# Mutating a minibinder against molybdopterin adenylyltransferase

The target was an archaeal molybdopterin adenylyltransferase.

Target sequence: MHEHDVALEYTVRVVTVSTSRFEKYGRVRGVENIPEDDGSGRLIAESFGERVREYVLVPDDVQEIRRAVIESEEDVVVITGGTGLNPKDVTIEAVEPLFDRKIDGFGEIFRLESYKEVGFNALLSRATAGIVDGRVIFCLPGSKNAVRTGLEIIHSVVTHILSHARGMR

Starting binder: SDEEAEIEVKLMMGKLRKQLGEGDVQELYDEWRPHRERMRALKRAGSDPEANRAENRAFTARFRRELAEALAQ

All structures and mutation effects here were computed predictions, not measurements.

## 1. Glu4Asp/Val25Thr/Trp32Gln/Glu37Met

In the starting binder, Glu4 formed a salt bridge with target Arg67, Trp32 hydrogen-bonded to target Asp133, and Glu37 grazed target Asp133 and Gly134. Val25 had no steady contact.

Versus the start, this variant was predicted to be the stronger binder, and it became the parent sequence. Asp4 kept the salt bridge and added a hydrogen bond to target Gln63, while Met37 packed against target Gly134 and Arg166. Gln32 only brushed the target, and Thr25 stayed clear. Removing a negative charge near Asp133 may have helped, though no single mutation can take the credit.

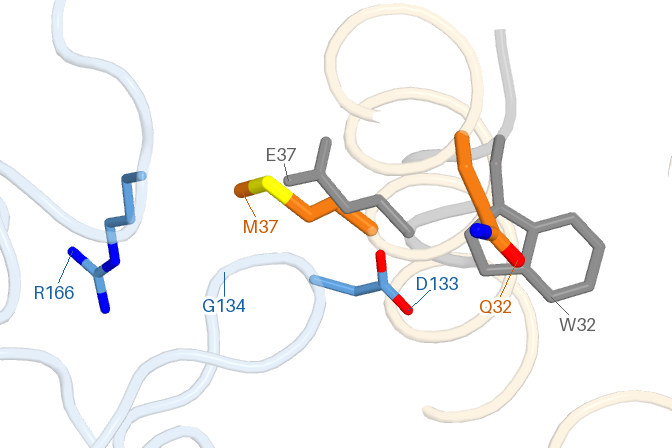
Glu37Met and Trp32Gln by target Asp133, Gly134 and Arg166, with old side chains gray, new ones orange and target residues blue. In every panel, a dashed line is a polar contact in that particular model; only those that persist from model to model count as bonds in the text.

## 2. Glu6Lys/Met12Leu

The binder's Glu6 rested on target Ile70, near the like-charged Asp133. Met12 had no steady contact.

The pair appeared strongly unfavorable to predicted binding. Lys6 kept the Ile70 contact and bridged to Asp133, but its positive charge sat near target Arg135, and binder Arg33 and Arg36 stopped packing on Asp133. The new salt bridge may have disturbed existing partnerships.

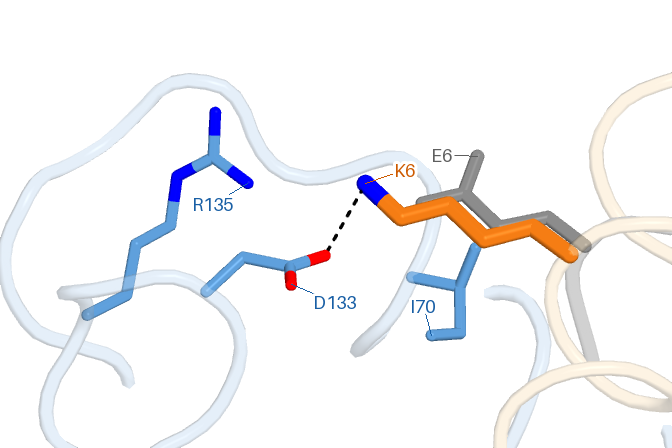
Glu6Lys with target Ile70, Asp133 and Arg135.

## 3. Ile7Glu/Leu11Tyr/Asp30Trp/Lys43Asn

Binder Ile7 packed against target Arg66, Arg67 and Ile70, and Leu11 against target Arg66 and Pro97. Lys43 formed a salt bridge with target Glu73, while Asp30 had no regular partner.

Under these mutations, modelled binding was far worse, with no reliable placement of the binder. Putting a charge and a bulky ring into the first helix's hydrophobic contacts was a plausible cause, as was losing the salt bridge.

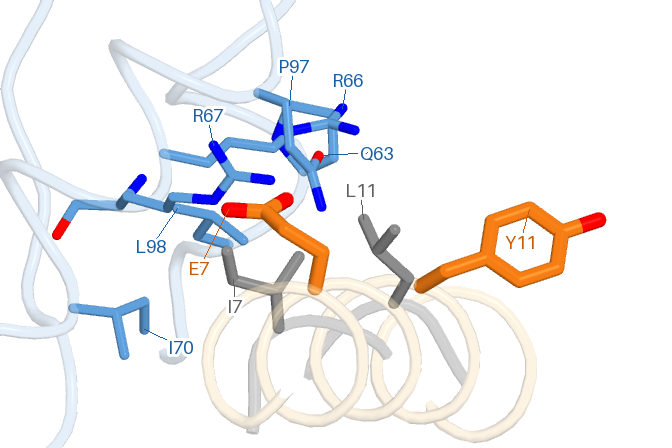
Ile7Glu and Leu11Tyr, overlaid on the parent's pose, near target Arg66, Arg67, Ile70 and Pro97.

## 4. Lys10Arg/Arg44Thr

Binder Lys10 lay against target Leu98 and bridged to target Asp100 and Asp133. Arg44 packed on target Glu73 and hydrogen-bonded to its backbone.

Predicted binding after the two mutations was much weaker. Arg10 preserved the lysine's contacts and added a hydrogen bond to the Leu98 backbone, but Thr44 no longer held the target. Lost reach at position 44 was the simpler explanation, although the bulkier arginine could also have contributed.

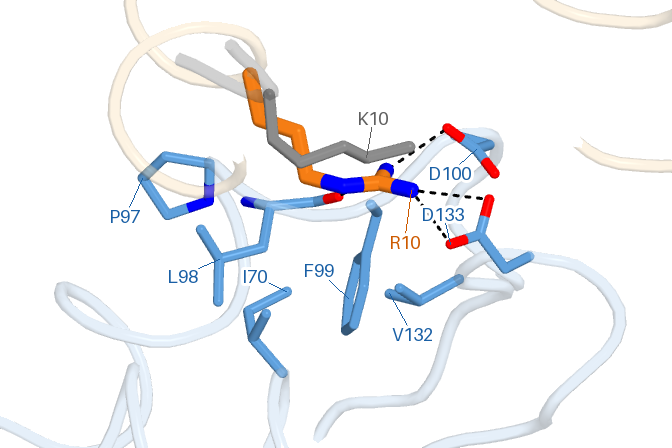
Lys10Arg among target Leu98, Asp100 and Asp133.

## 5. Ile7Leu/Arg17Val/Gln32Leu/Arg36Ala

Binder Ile7 sat against target Arg66, Arg67 and Ile70, and Arg17 hydrogen-bonded to the backbone of target Phe99 and Asp100. Arg36 packed on target Asp133, which Gln32 just brushed.

Compared with the parent sequence, this variant was probably a much weaker binder, and its position on the target was uncertain. Valine and alanine lack arginine's reach and charge, which likely mattered along this acidic stretch of the target. The conservative Ile7Leu could not be judged separately.

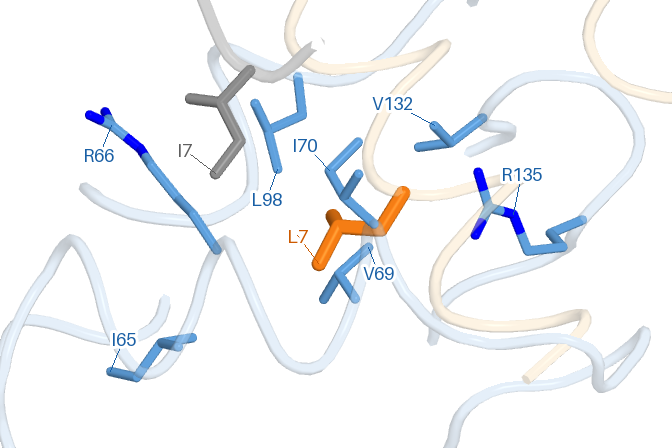
Ile7Leu, overlaid on the parent's pose, near target Arg66, Ile70 and Leu98.

## 6. Asp4Glu/Glu6Leu/Gln19Lys/Met37Glu

In the binder, Asp4 engaged target Gln63 and Arg67, Glu6 touched target Ile70, and Met37 lay on target Gly134 and Arg166. Gln19 made no lasting contact.

Placed in the parent sequence, this set seemed very unfavorable to computed binding. The binder shifted, Glu4 kept only the salt bridge, and Glu37 scarcely reached Arg166. Leu6 still touched Ile70, and Lys19 found no partner. Undoing the contacts gained in design 1 may explain part of the drop.

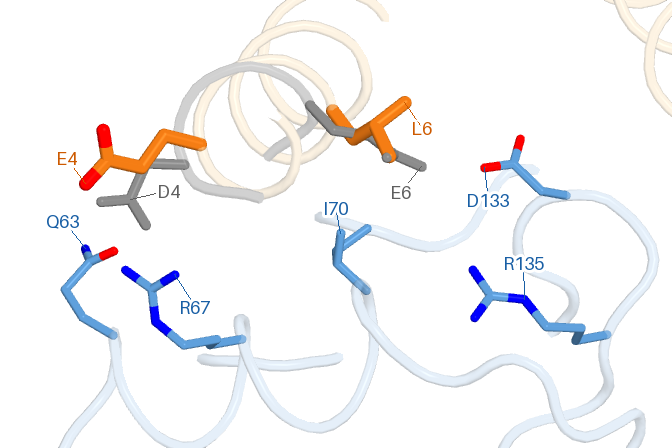
Glu6Leu and Asp4Glu with target Gln63, Arg67, Ile70 and Asp133.

## 7. Glu6Arg/Arg17Gln/Arg36Gly/Asn52Val

Binder Glu6 leaned on target Ile70, Arg17 held the backbone of target Phe99 and Asp100, and Arg36 met target Asp133. Asn52, in the third helix, had no steady contact.

With these mutations, expected binding was far worse. Arg6 gained a hydrogen bond to the Ile70 backbone and a salt bridge to Asp133, but approached the positive target Arg135. Gln17 and Gly36 lost their hold, and glycine may also have loosened the second helix.

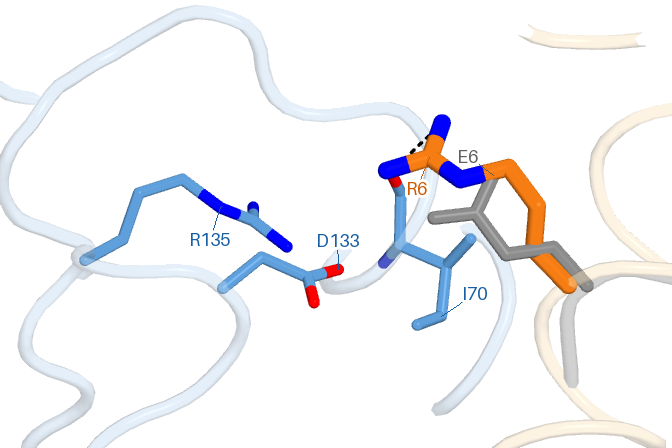
Glu6Arg beside target Ile70, Asp133 and Arg135.

## 8. Glu6Val/Asp30Trp

Of these two binder residues, only Glu6 steadily touched the target, packing on Ile70 close to Asp133.

Binding after this change was predicted to be much weaker. Val6 still packed on Ile70 and Trp30 found no partner, while binder Arg40 lost its contacts with target Glu73 and the Asp133 backbone. Removing the apparent repulsion between Glu6 and Asp133 did not pay off, perhaps because the glutamate helped organize nearby positive side chains.

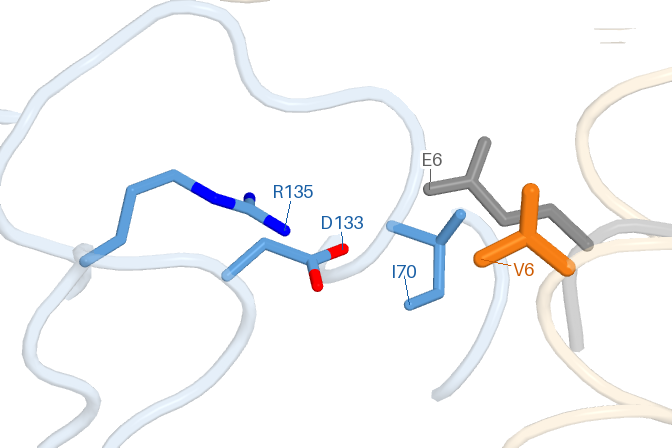
Glu6Val near target Ile70, Asp133 and Arg135.

## 9. Asp30Glu/Gln32Arg

Binder Asp30 had no regular contact, and Gln32 only skimmed target Asp133.

Against the parent sequence, this variant was predicted to be the weaker binder. Glu30 stayed clear of the target and Arg32 formed a salt bridge with Asp133. However, binder Arg33 stopped packing there, and Met37 left target Gly134 and Arg166. Another positive group at Asp133 may have displaced more useful contacts.

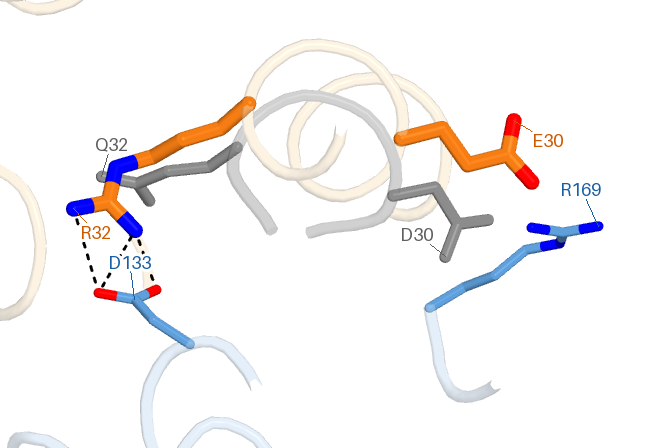
Gln32Arg and Asp30Glu with target Asp133 and Arg169.

## 10. Asp4Gln/Glu6Thr/Leu11Val/Arg17Lys

All four binder residues touched the target: Asp4 at Gln63 and Arg67, Glu6 at Ile70, Leu11 at Arg66 and Pro97, and Arg17 at the Phe99 and Asp100 backbone.

The combination looked highly unfavorable to modelled binding. Thr6 stayed on Ile70, but neutral Gln4 lost the salt bridge, shorter Val11 made only glancing contact, and Lys17 bonded to Asp100 alone. Several small losses along the first helix probably added up.

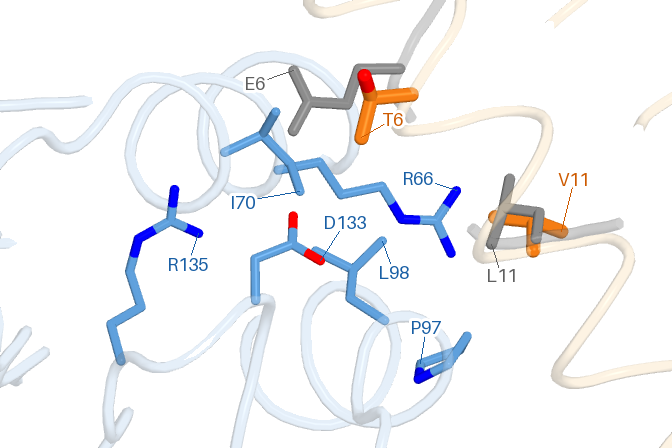
Glu6Thr and Leu11Val near target Arg66, Ile70, Pro97 and Asp133.

## 11. Asp4Ser/Tyr29Trp

Binder Asp4 paired with target Gln63 and Arg67, while Tyr29 rested on target Asp100.

Under this pair, computed binding was far worse. Trp29 kept its packing and added a hydrogen bond to Asp100, but binder Arg17 lost its bond to that residue's backbone. Ser4 hardly reached Arg67. Either the missing negative charge or the larger ring could have been responsible.

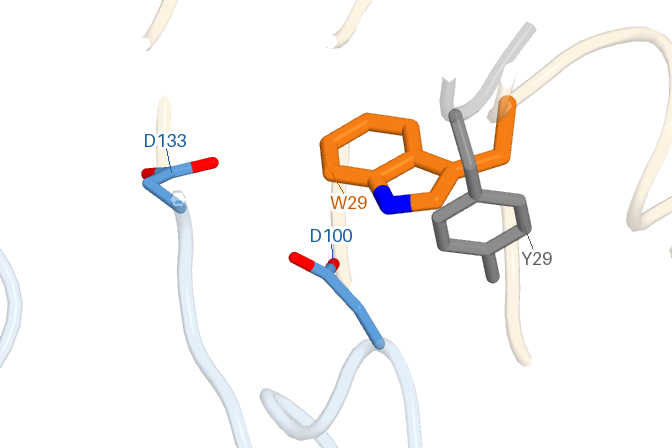
Tyr29Trp with target Asp100 and Asp133.

## 12. Glu3Asp/Arg40Asn

Binder Glu3 packed on target Ile70 and Glu71. Arg40 lay against target Glu73 and Arg135 and hydrogen-bonded to the backbone of target Asp133.

Predicted binding after these mutations was much weaker. Asp3 kept its packing but brought its charge near Glu71, and Asn40 only grazed Asp133. Arginine's long reach had probably been worth its closeness to the like-charged Arg135.

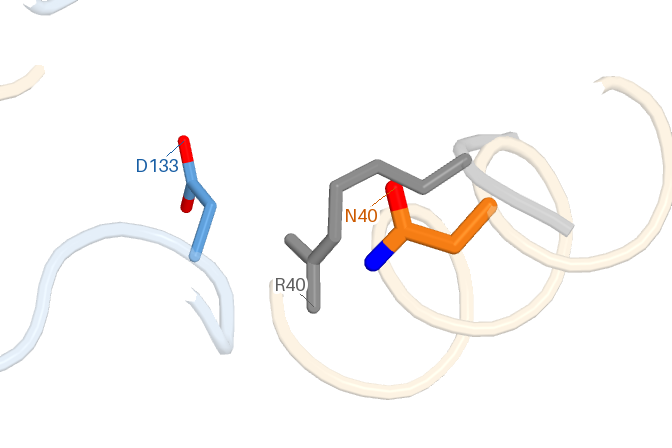
Arg40Asn by target Asp133, with the parent binder overlaid on the new pose.

## 13. Arg17Ser/Arg33Leu/Arg40Lys/Lys43Leu

These positive binder residues spanned the target's acidic patches. Arg17 held the Phe99 and Asp100 backbone, Arg33 touched Asp133, Arg40 met Glu73, Asp133 and Arg135, and Lys43 bridged to Glu73.

Versus the parent sequence, this variant was probably a far weaker binder, and no dependable binding arrangement emerged. Removing three positive charges likely cost much of the attraction to that surface.

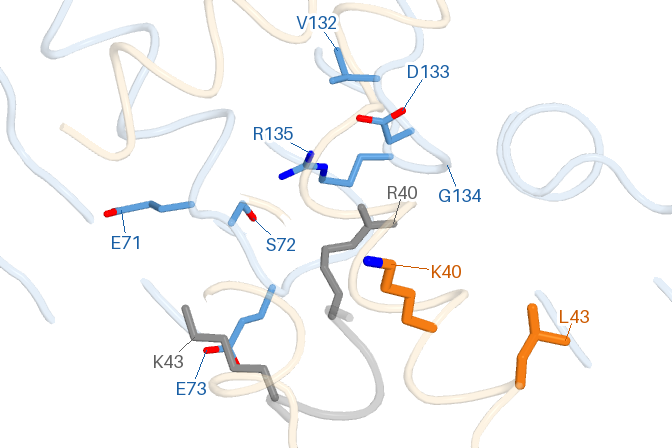
Arg40Lys and Lys43Leu, overlaid on the parent's pose, near target Glu73, Asp133 and Arg135.

## 14. Gly23Ala/Asn52Val

Neither Gly23, in the binder's second helix, nor Asn52, in its third, steadily touched the target.

The pair seemed favorable to predicted binding, and this design became the new parent sequence. Neither replacement touched the target either, so direct contacts did not explain the gain. Alanine suits a helix better than glycine and may have steadied the fold, but the two mutations were not tested separately.

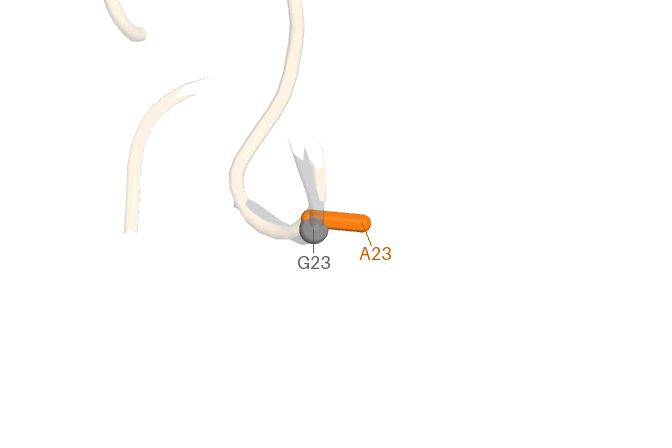
Gly23Ala, with no target residue close enough to draw.

## 15. Met13Ser/Arg36Gly

Binder Met13 had no lasting target contact, whereas Arg36 packed on target Asp133.

With both mutations, modelled binding was far worse, and the binder could not be placed with confidence. As in designs 5 and 7, losing Arg36 removed a positive partner for Asp133. Glycine and the smaller Ser13 might also have weakened the binder's own fold.

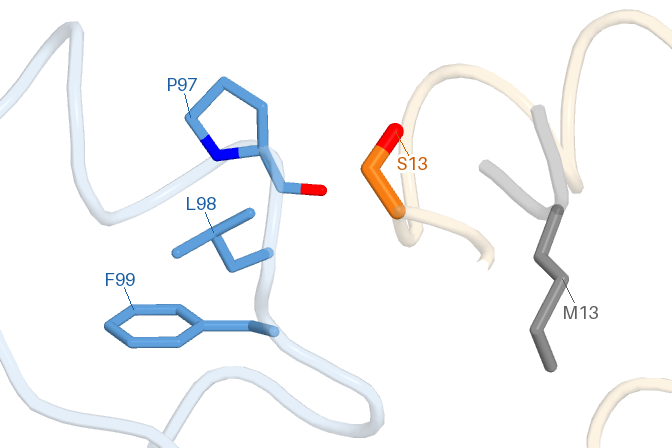
Met13Ser, overlaid on the parent's pose, near target Pro97, Leu98 and Phe99.

## 16. Asp4Glu/Arg17Gly/Gln32Trp/Met37Glu

Binder Asp4 engaged target Gln63 and Arg67, and Arg17 the backbone of target Phe99 and Asp100. Gln32 brushed target Asp133, and Met37 covered target Gly134 and Arg166.

Binding after these mutations was expected to be much weaker. Trp32 regained its hydrogen bond to Asp133, but Glu4 lost Gln63, and neither Gly17 nor Glu37 held the target. Reversing three mutations from design 1 and removing the Arg17 hydrogen bonds could each have contributed.

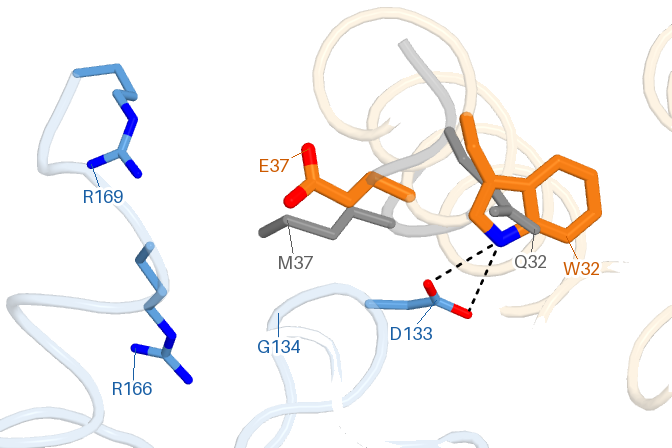
Met37Glu and Gln32Trp near target Asp133, Gly134, Arg166 and Arg169.

## What this target wants from a binder

Design 14 was the best predicted binder, carrying Glu4Asp/Gly23Ala/Val25Thr/Trp32Gln/Glu37Met/Asn52Val relative to the start.

Final binder: SDEDAEIEVKLMMGKLRKQLGEADTQELYDEQRPHRMRMRALKRAGSDPEAVRAENRAFTARFRRELAEALAQ

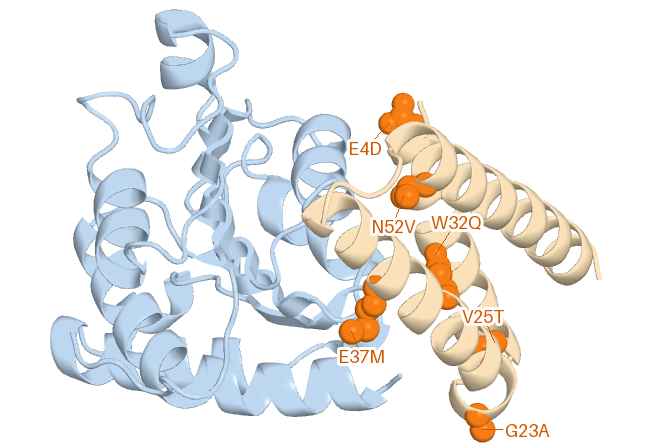
The final complex, with the target pale blue, the binder pale orange and side chains that differ from the start as orange spheres.

Because mutations always came in groups, preferences at single positions remain inferences. On the binder's first helix, the predictions favored Asp4 facing target Gln63 and Arg67, and hydrophobic Ile7 and Leu11 against target Arg66, Ile70 and Pro97. They also favored keeping Glu6, since every design that replaced it fared much worse.

Elsewhere, the predictions favored long, positive side chains: binder Lys10 between target Asp100 and Asp133, Arg17 on the target's Phe99 and Asp100 backbone, Arg33 and Arg36 at target Asp133, and Arg40, Lys43 and Arg44 around target Glu73. Binder Tyr29 supplied packing on target Asp100, and uncharged Met37 on target Gly134 and Arg166.

The predictions argued against shortening those arginines, placing glycine in the contact helices, or crowding target Asp133 with extra positive charge. They favored preserving the existing network over adding a salt bridge at its expense.